# Fitting a Minibinder to a Streptomyces ABM Protein

The target is an ABM domain-containing protein from Streptomyces. Its binding site spans several strands and the neighbouring helices and loops.

Target sequence: MSVHSFRAKIKPAKIAEMEEAGDKMFAAIAAARPEGVRYAWTKLEDGETYVFLVEFENDDNTPLLAVPAFKEVMATLKSEWIAEPLVVERLTPIGSYKLF

Starting minibinder, 86 residues: SDFKRRLYIAMLKSVIKVVKDGEKNGGITPSEVRNHIKLHYEFGGFESEEYFELVLNANDKHAGSPNFAKKLVEELEKYLKEAESQ

A model of the two together, with the target as the first chain:
């Protein structure tokens, strides 16, 4: 099992576009029902910084990569939306309950 | 570009930190480090396939070594110094 966080500062002019694309992406992920993955987007109070969280049961990102909408959103994130390099952390899970 | 280079520096620093922290916490496997590198590329807004492959190949090159973590950190720190000097 692996847990990662991604801290992303987003260009202010792109926030609405990104959140709309994210809504569609999460609908596509939910429809695909990928196994062995949990994934979430959260936003800080500054309205421009996001923390994405991902858990893979088998240290394997294939379940999300198989969802075309996810790949499209990740490609757009890196080419258009981020204002700064992402901060990526590998996390040790201590415990959890429902989370969202 | 300068942004591409800054993304590379960020990935190198992140991977080095993961390997060093993993060694302090009972060890880290080449597979776990490989997954972290891939997450930078596929989830993390990383634009350069060339830099991604360079770091991935460094990991895979040392994967069979009993000194994996030490050798990987030494190589990545060299890349980091080179990137920061530009």
């Amino acid at each position: 099992m692996s847990v990662h966080s991604f801290r992303a500062k987003i260009k202010p002019a792109k926030i609405a576009e990104m959140e709309e694309a994210g809504d569609k992406m999460f609908a596509a992920i939910a429809a695909a029902r990928p196994e062995g993955v949990r994934y979430a987007w959260t936003k800080l109070e500054d309205g421009e910084t996001y923390v994405f969280l991902v858990e893979f049961e088998n240290d394997d990102n294939t379940p999300l990569l198989a969802v075309p909408a996810f790949k499209e959103v990740m490609a757009t994130l890196k080419s258009e939306w981020i204002a700064e390099p992402l901060v990526v952390e590998r996390l040790t899970p201590i415990g959890s309950y429902k989370l969202f | 570009s300068d942004f591409k280079r800054r993304l590379y520096i960020a990935m190198l620093k992140s991977v080095i930190k993961v390997v060093k922290d993993g060694e302090k916490n009972g060890g880290i496997t080449p597979s776990e480090v490989r997954n972290h590198i891939k997450l930078h590329y596929e989830f993390g807004g990383f634009e350069s396939e060339e830099y991604f492959e360079l770091v991935l190949n460094a990991n895979d090159k040392h994967a069979g070594s009993p000194n994996f973590a030490k050798k990987l950190v030494e190589e990545l720190e060299k890349y980091l110094k080179e990137a920061e000097s530009q």

The binder meets this site with two helices and a loop that follows the second. All structures and outcomes here are computer predictions of how well the partners fit, and none is measured. Each mutant is built from the best design so far and compared with it, and mutations are always in the binder.

## The loop and the two helices

Q: Loop residue Phe46 hydrogen-bonds through its backbone to the target's Lys78. Is predicted binding impaired by changing phenylalanine 46 to valine?

A: Not at all; it improves, and Val46 is kept. The backbone bond persists and the binder's Glu47 reaches target Ser79, although its His36 loses a hydrogen bond to target His4. A smaller side chain may help the loop settle.

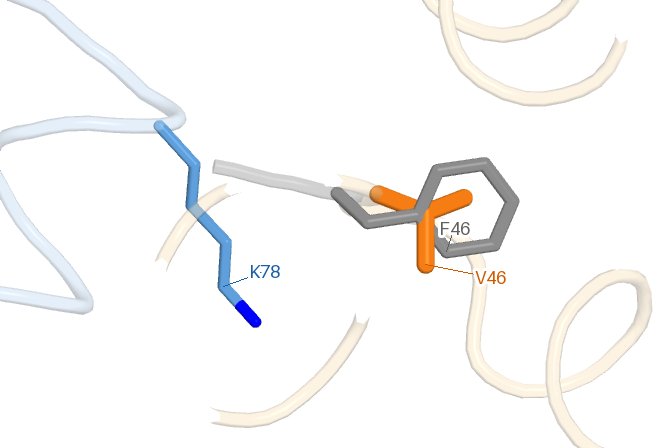
Phenylalanine 46 to valine beside target Lys78, with the old side chain gray, the new one orange and the target blue. Only one of the repeated predictions is pictured each time, with dashes for its possible hydrogen bonds; the description keeps to bonds found in a majority of the models.

Q: Val18, in helix 1, rests against target Arg90. Does the valine 18 to glutamine mutant outperform the best design so far?

A: No, it is predicted to underperform and is dropped. Gln18 finds no lasting partner, and the binder's Glu32 loses its salt bridge to Arg90. Compact valine may help position that arginine.

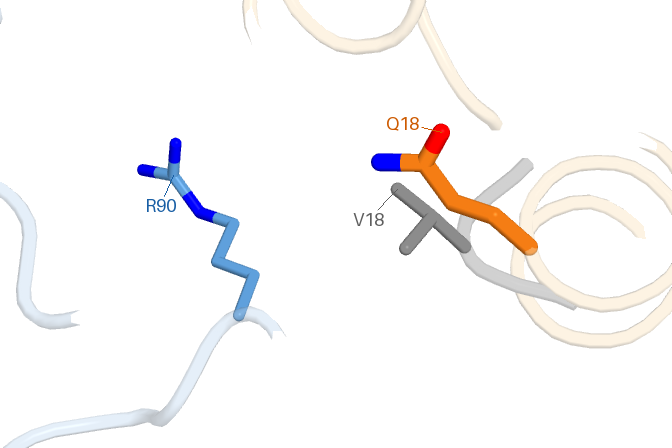
Valine 18 to glutamine, with target Arg90.

Q: Leu7 touches target Pro85. On helix 2, Glu42 hydrogen-bonds to target Asn61, while Leu39 and Phe43 share an aromatic patch around target Phe6 and Phe56. Is modelled binding tighter or looser with leucine 7 to valine, leucine 39 to threonine, glutamate 42 to tyrosine and phenylalanine 43 to threonine?

A: Far looser, with no reliable placement on the target, so the set is discarded. Small, polar threonines probably cover the patch poorly, though no mutation is isolated.

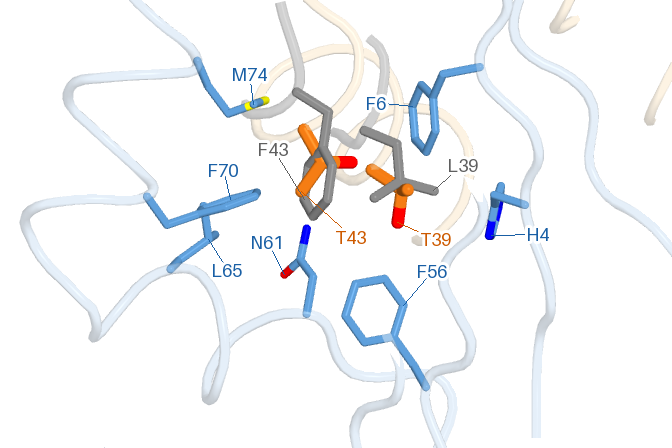
Phenylalanine 43 and leucine 39 to threonine, near target Phe6, Phe56 and Phe70.

Q: Ala10, in helix 1, sits against target Pro85. Does alanine 10 to tyrosine impair predicted binding?

A: Yes, severely, and alanine stays. No convincing complex emerges, which suggests that this close approach leaves no room for a ring.

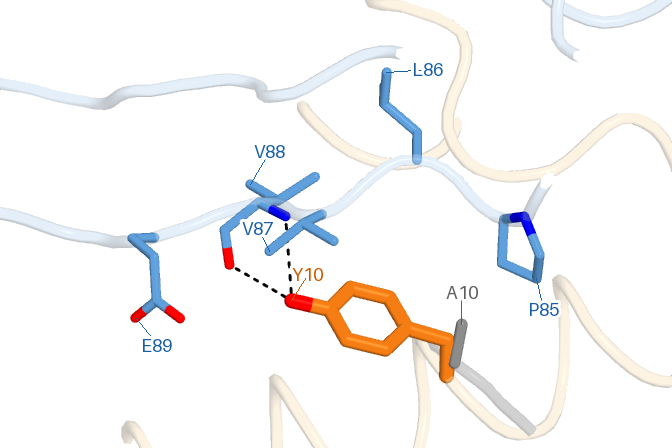
Alanine 10 to tyrosine, alongside target Pro85 through Glu89.

Q: His36, in helix 2, lies on target Val88 and Glu89. Is it true that histidine 36 to glutamate makes a better binder?

A: No, computed performance is on par, and histidine remains. Glu36 hydrogen-bonds to target His4 and forms a salt bridge with target Arg90, but the binder's Glu32 loses its own bridge there. The exchange may simply cancel out.

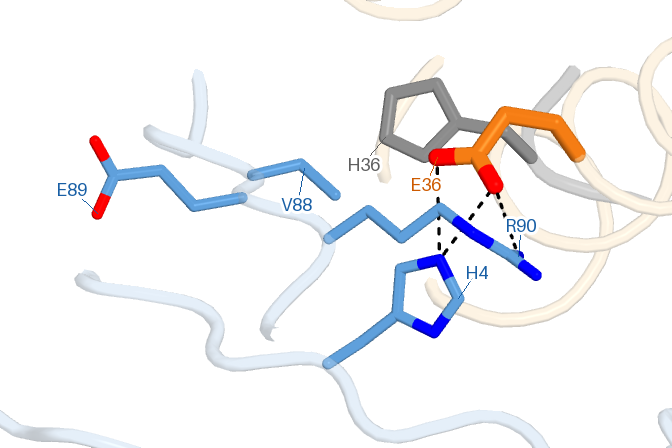
Histidine 36 to glutamate, among target His4, Val88, Glu89 and Arg90.

## Around the aromatic patch

Q: Arg6 touches target Pro85 and Leu39 covers the patch, while Lys38 grazes target Asn61 and Gly44 skims target Leu86. Does modelled binding tighten or loosen with arginine 6 to glutamine, lysine 38 to leucine, leucine 39 to arginine and glycine 44 to arginine?

A: It loosens greatly, and none is kept. The binder's position becomes uncertain. Burying a charge at position 39 is one plausible cause among these changes.

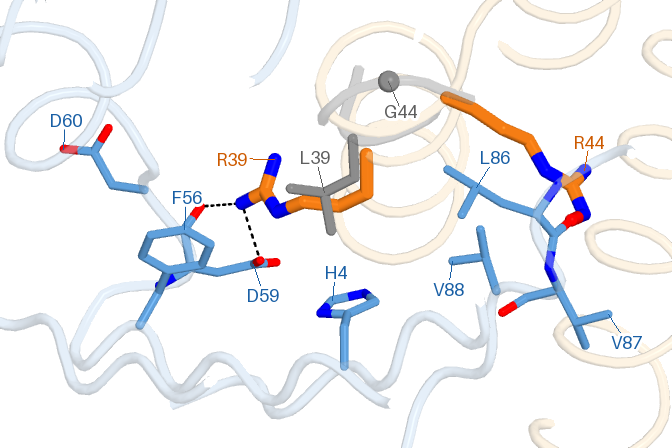
Leucine 39 and glycine 44 to arginine, with target His4, Phe56 and Leu86.

Q: Phe3 leans on target Ile82 through Glu84, Tyr41 makes a backbone hydrogen bond to target Lys78, and Phe43 fills the patch next to the binder's Gly44. Is predicted binding impaired by phenylalanine 3 to histidine, tyrosine 41 to threonine, phenylalanine 43 to tryptophan and glycine 44 to aspartate?

A: Yes, badly, and the mutant is set aside. It yields no trustworthy arrangement to inspect. Tryptophan may be too bulky, or aspartate unwelcome near nonpolar groups.

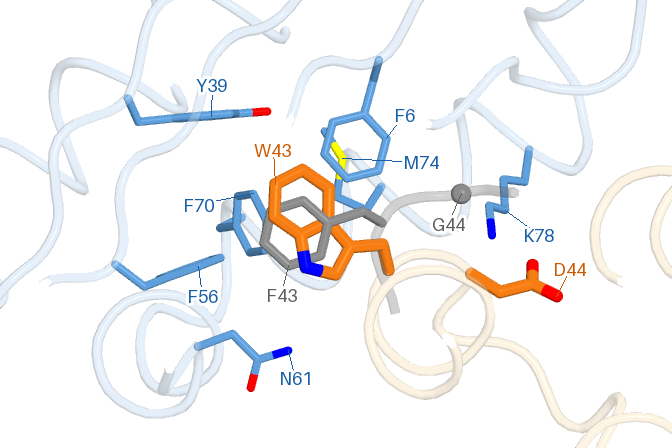
Phenylalanine 43 to tryptophan and glycine 44 to aspartate, near target Phe6, Phe70, Met74 and Lys78.

Q: Asn35 hydrogen-bonds to target Asp59, while Phe3 and Arg6 line the target loop around Glu84 and Phe43 occupies the patch. Does combining phenylalanine 3 to isoleucine, arginine 6 to glutamate, asparagine 35 to glutamate and phenylalanine 43 to tyrosine beat the best design so far?

A: No, it is predicted to fall far short and is rejected. Without a dependable structure, explanations are tentative: the new acids could repel the target's, and tyrosine could bury an unpaired hydroxyl.

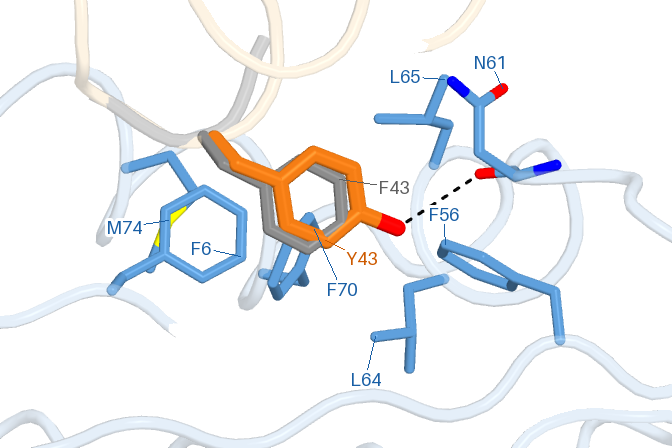
Phenylalanine 43 to tyrosine, amid target Phe6, Phe56, Leu64 and Phe70.

## The polar rim and flanking loops

Q: Arg6 meets target Pro85, Ile28 brushes target Arg90, Glu32 pairs with that arginine, and Glu42 bonds to target Asn61. Should we expect tighter or looser binding from arginine 6 to histidine, isoleucine 28 to glutamate, glutamate 32 to proline and glutamate 42 to glycine?

A: Much looser, the prediction says, so all are dropped. No credible binding geometry appears. Proline and glycine both tend to destabilize helices, so helix 2 may suffer.

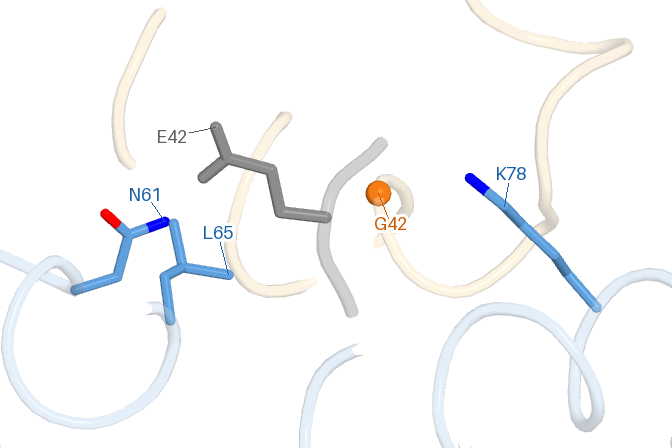
Glutamate 42 to glycine, with the mutant overlaid on the earlier design's pose near target Asn61, Leu65 and Lys78.

Q: Asn35 reaches from helix 2 to target Asp59. Does asparagine 35 to glutamine impair binding?

A: On the contrary, predicted binding is enhanced, and Gln35 is carried forward. It hydrogen-bonds to target Ser2 and the backbone of Asp59. The extra methylene probably gives the same amide a more useful reach.

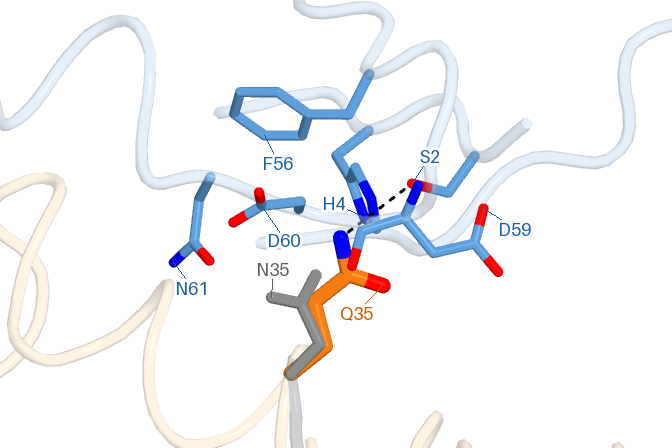
Asparagine 35 to glutamine, near target Ser2, His4 and Asp59.

Q: Glu32 pairs with target Arg90 but lies near the like charge of target Asp59. Does the glutamate 32 to aspartate mutant come out ahead?

A: No, it is predicted to perform about equally, so glutamate stays. The shorter acid retains both the salt bridge and the unfavorable neighbour, presumably preserving the balance.

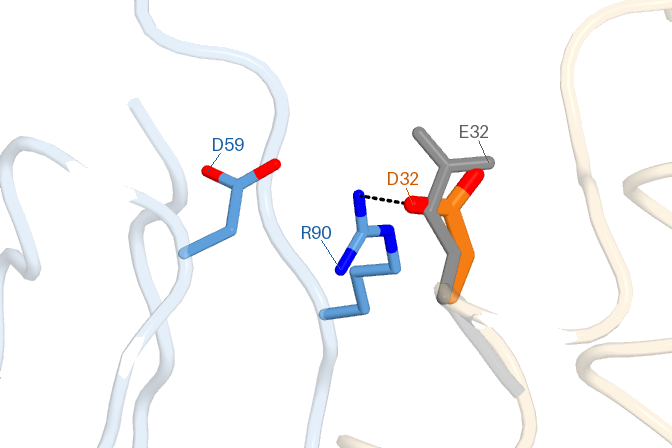
Glutamate 32 to aspartate, with target Asp59 and Arg90.

Q: Phe3 covers target Ile82 through Glu84, His40 touches target Val88, and the backbones of Tyr41 and Val46 bond to target Lys78. Is computed binding tighter or looser with phenylalanine 3 to isoleucine, histidine 40 to arginine, tyrosine 41 to histidine and valine 46 to threonine?

A: Looser, and the set is left behind. Arg40 and Thr46 still touch their partners, but Ile3 and His41 disengage, and both backbone bonds disappear. The binder's Arg6 and Ala10 also leave target Pro85. These losses seem to outweigh new hydrogen bonds to target His4 and Asp59.

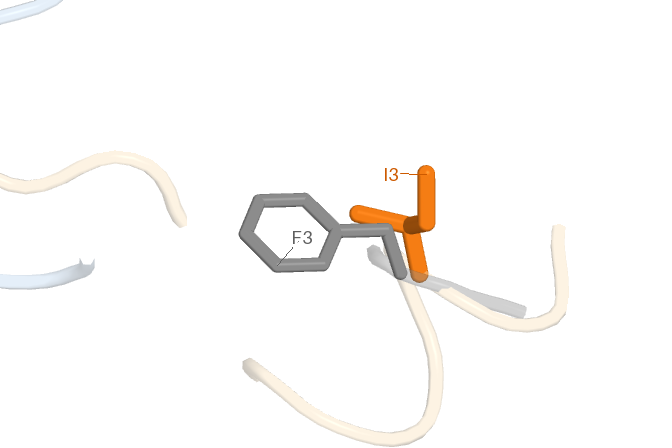
Phenylalanine 3 to isoleucine, with the old binder overlaid on the new pose.

Q: Loop residue Gly45 only just reaches target Leu86. Is binding impaired by glycine 45 to alanine?

A: No, it is predicted to strengthen, and Ala45 is adopted. Alanine nestles against Leu86, where its methyl likely fills a small nonpolar gap. Meanwhile, the binder's Glu42 switches its hydrogen bond from target Asn61 to Thr62, and its Tyr41 lets go of target Lys78.

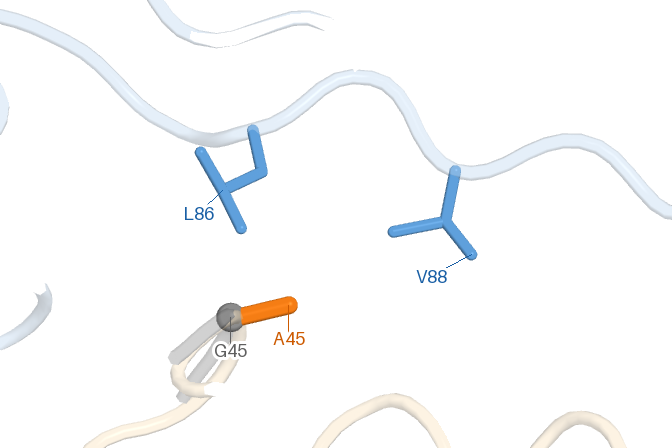
Glycine 45 to alanine, beside target Leu86 and Val88.

Q: Ile28, in the loop before helix 2, has only glancing contact with target Arg90. Does isoleucine 28 to asparagine improve on the best design so far?

A: No, the predictions are about level, and isoleucine is retained. Asparagine is just as peripheral, suggesting that this position contributes little.

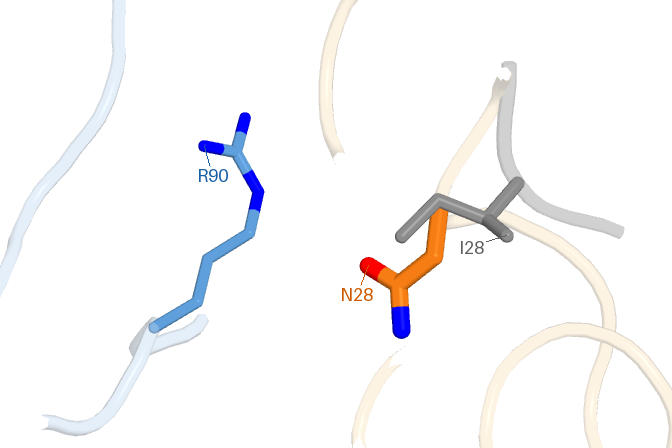
Isoleucine 28 to asparagine, near target Arg90.

Q: Glu42 now hydrogen-bonds to target Thr62 and lies against target Leu65. Does glutamate 42 to aspartate give a tighter or a looser binder?

A: A looser one, as modelled, so Glu42 remains. Aspartate keeps the Leu65 contact but bonds to target Asn61 instead. The binder's Leu39 slips off target Phe56, and its Phe43 off Thr62. Shortening the acid may pull its neighbours out of place.

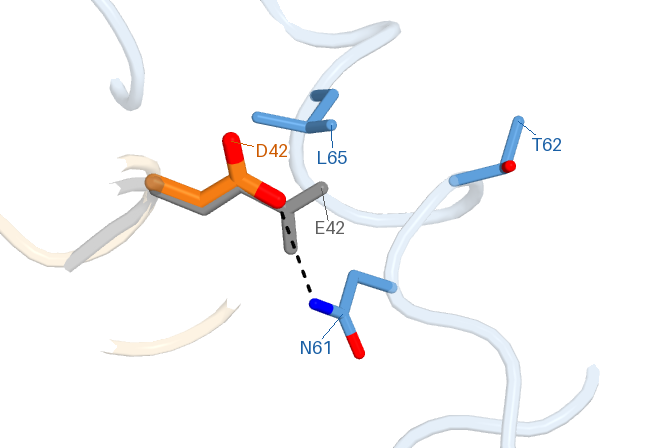
Glutamate 42 to aspartate, with target Asn61, Thr62 and Leu65.

Q: Arg6 and Leu7 touch target Pro85, Glu32 pairs with target Arg90, and His36 rests on target Val88. Is binding impaired by arginine 6 to tyrosine, leucine 7 to glutamine, glutamate 32 to glutamine and histidine 36 to phenylalanine?

A: Not at all; predicted binding improves, and all four are kept. Phe36 spreads across target His4, Val88, Glu89 and Arg90, and Gln7 hydrogen-bonds to the backbone of target Lys78. Gln32 touches Arg90 without a salt bridge, while Tyr6 hardly meets Pro85. Broader packing and new bonds may outweigh the losses, but no single mutation can take the credit.

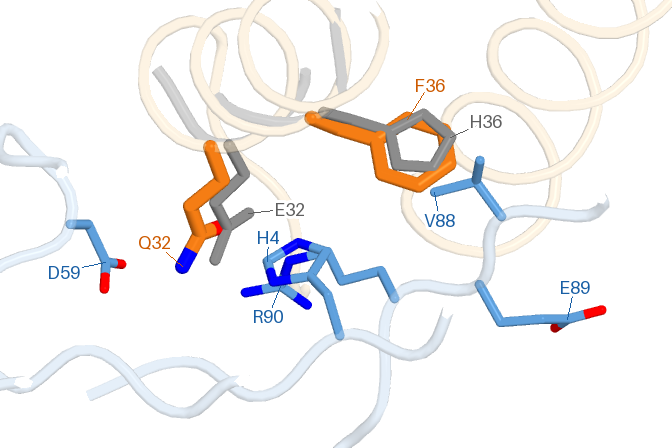
Histidine 36 to phenylalanine and glutamate 32 to glutamine, near target His4, Val88 and Arg90.

## The whole interface

That mutant is the best overall, with far better predicted binding than the starting design and a confidently modelled interface.

Final sequence: SDFKRYQYIAMLKSVIKVVKDGEKNGGITPSQVRQFIKLHYEFGAVESEEYFELVLNANDKHAGSPNFAKKLVEELEKYLKEAESQ

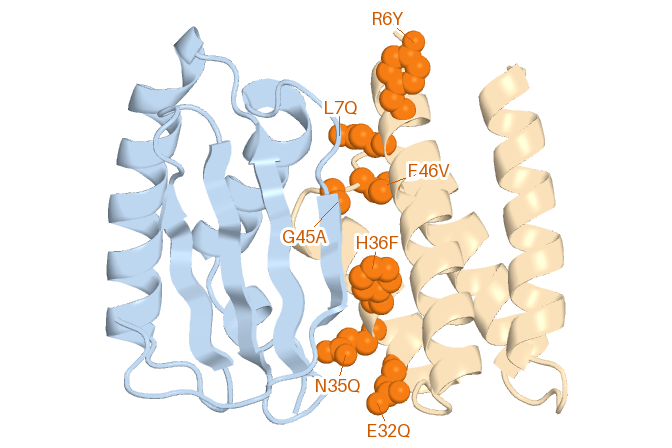
The final complex, with the target pale blue, the binder pale orange and side chains that differ from the start as orange spheres.

The predictions favor a nonpolar core on binder helix 2, with Leu39 and Phe43 on the aromatic patch and the rings of Phe36 and His40 over target Val88. On helix 1, Phe3 covers target Ile82 through Pro85. These preferences rest on contacts and combined mutations. Single mutations more directly support compact side chains: alanine at binder positions 10 and 45, and valine at 18 and 46.

At the rim, reach appears to matter, with glutamine favored over asparagine at binder position 35 and glutamate over aspartate at 42. The binder's Gln7 and its backbone at 41 and 46 hold target Lys78, whereas a salt bridge to target Arg90 seems dispensable. The predictions argue against bulk at binder position 10 and, less certainly, against polar or charged residues at 39, replacing Phe43, charging position 44, or putting helix breakers into helix 2.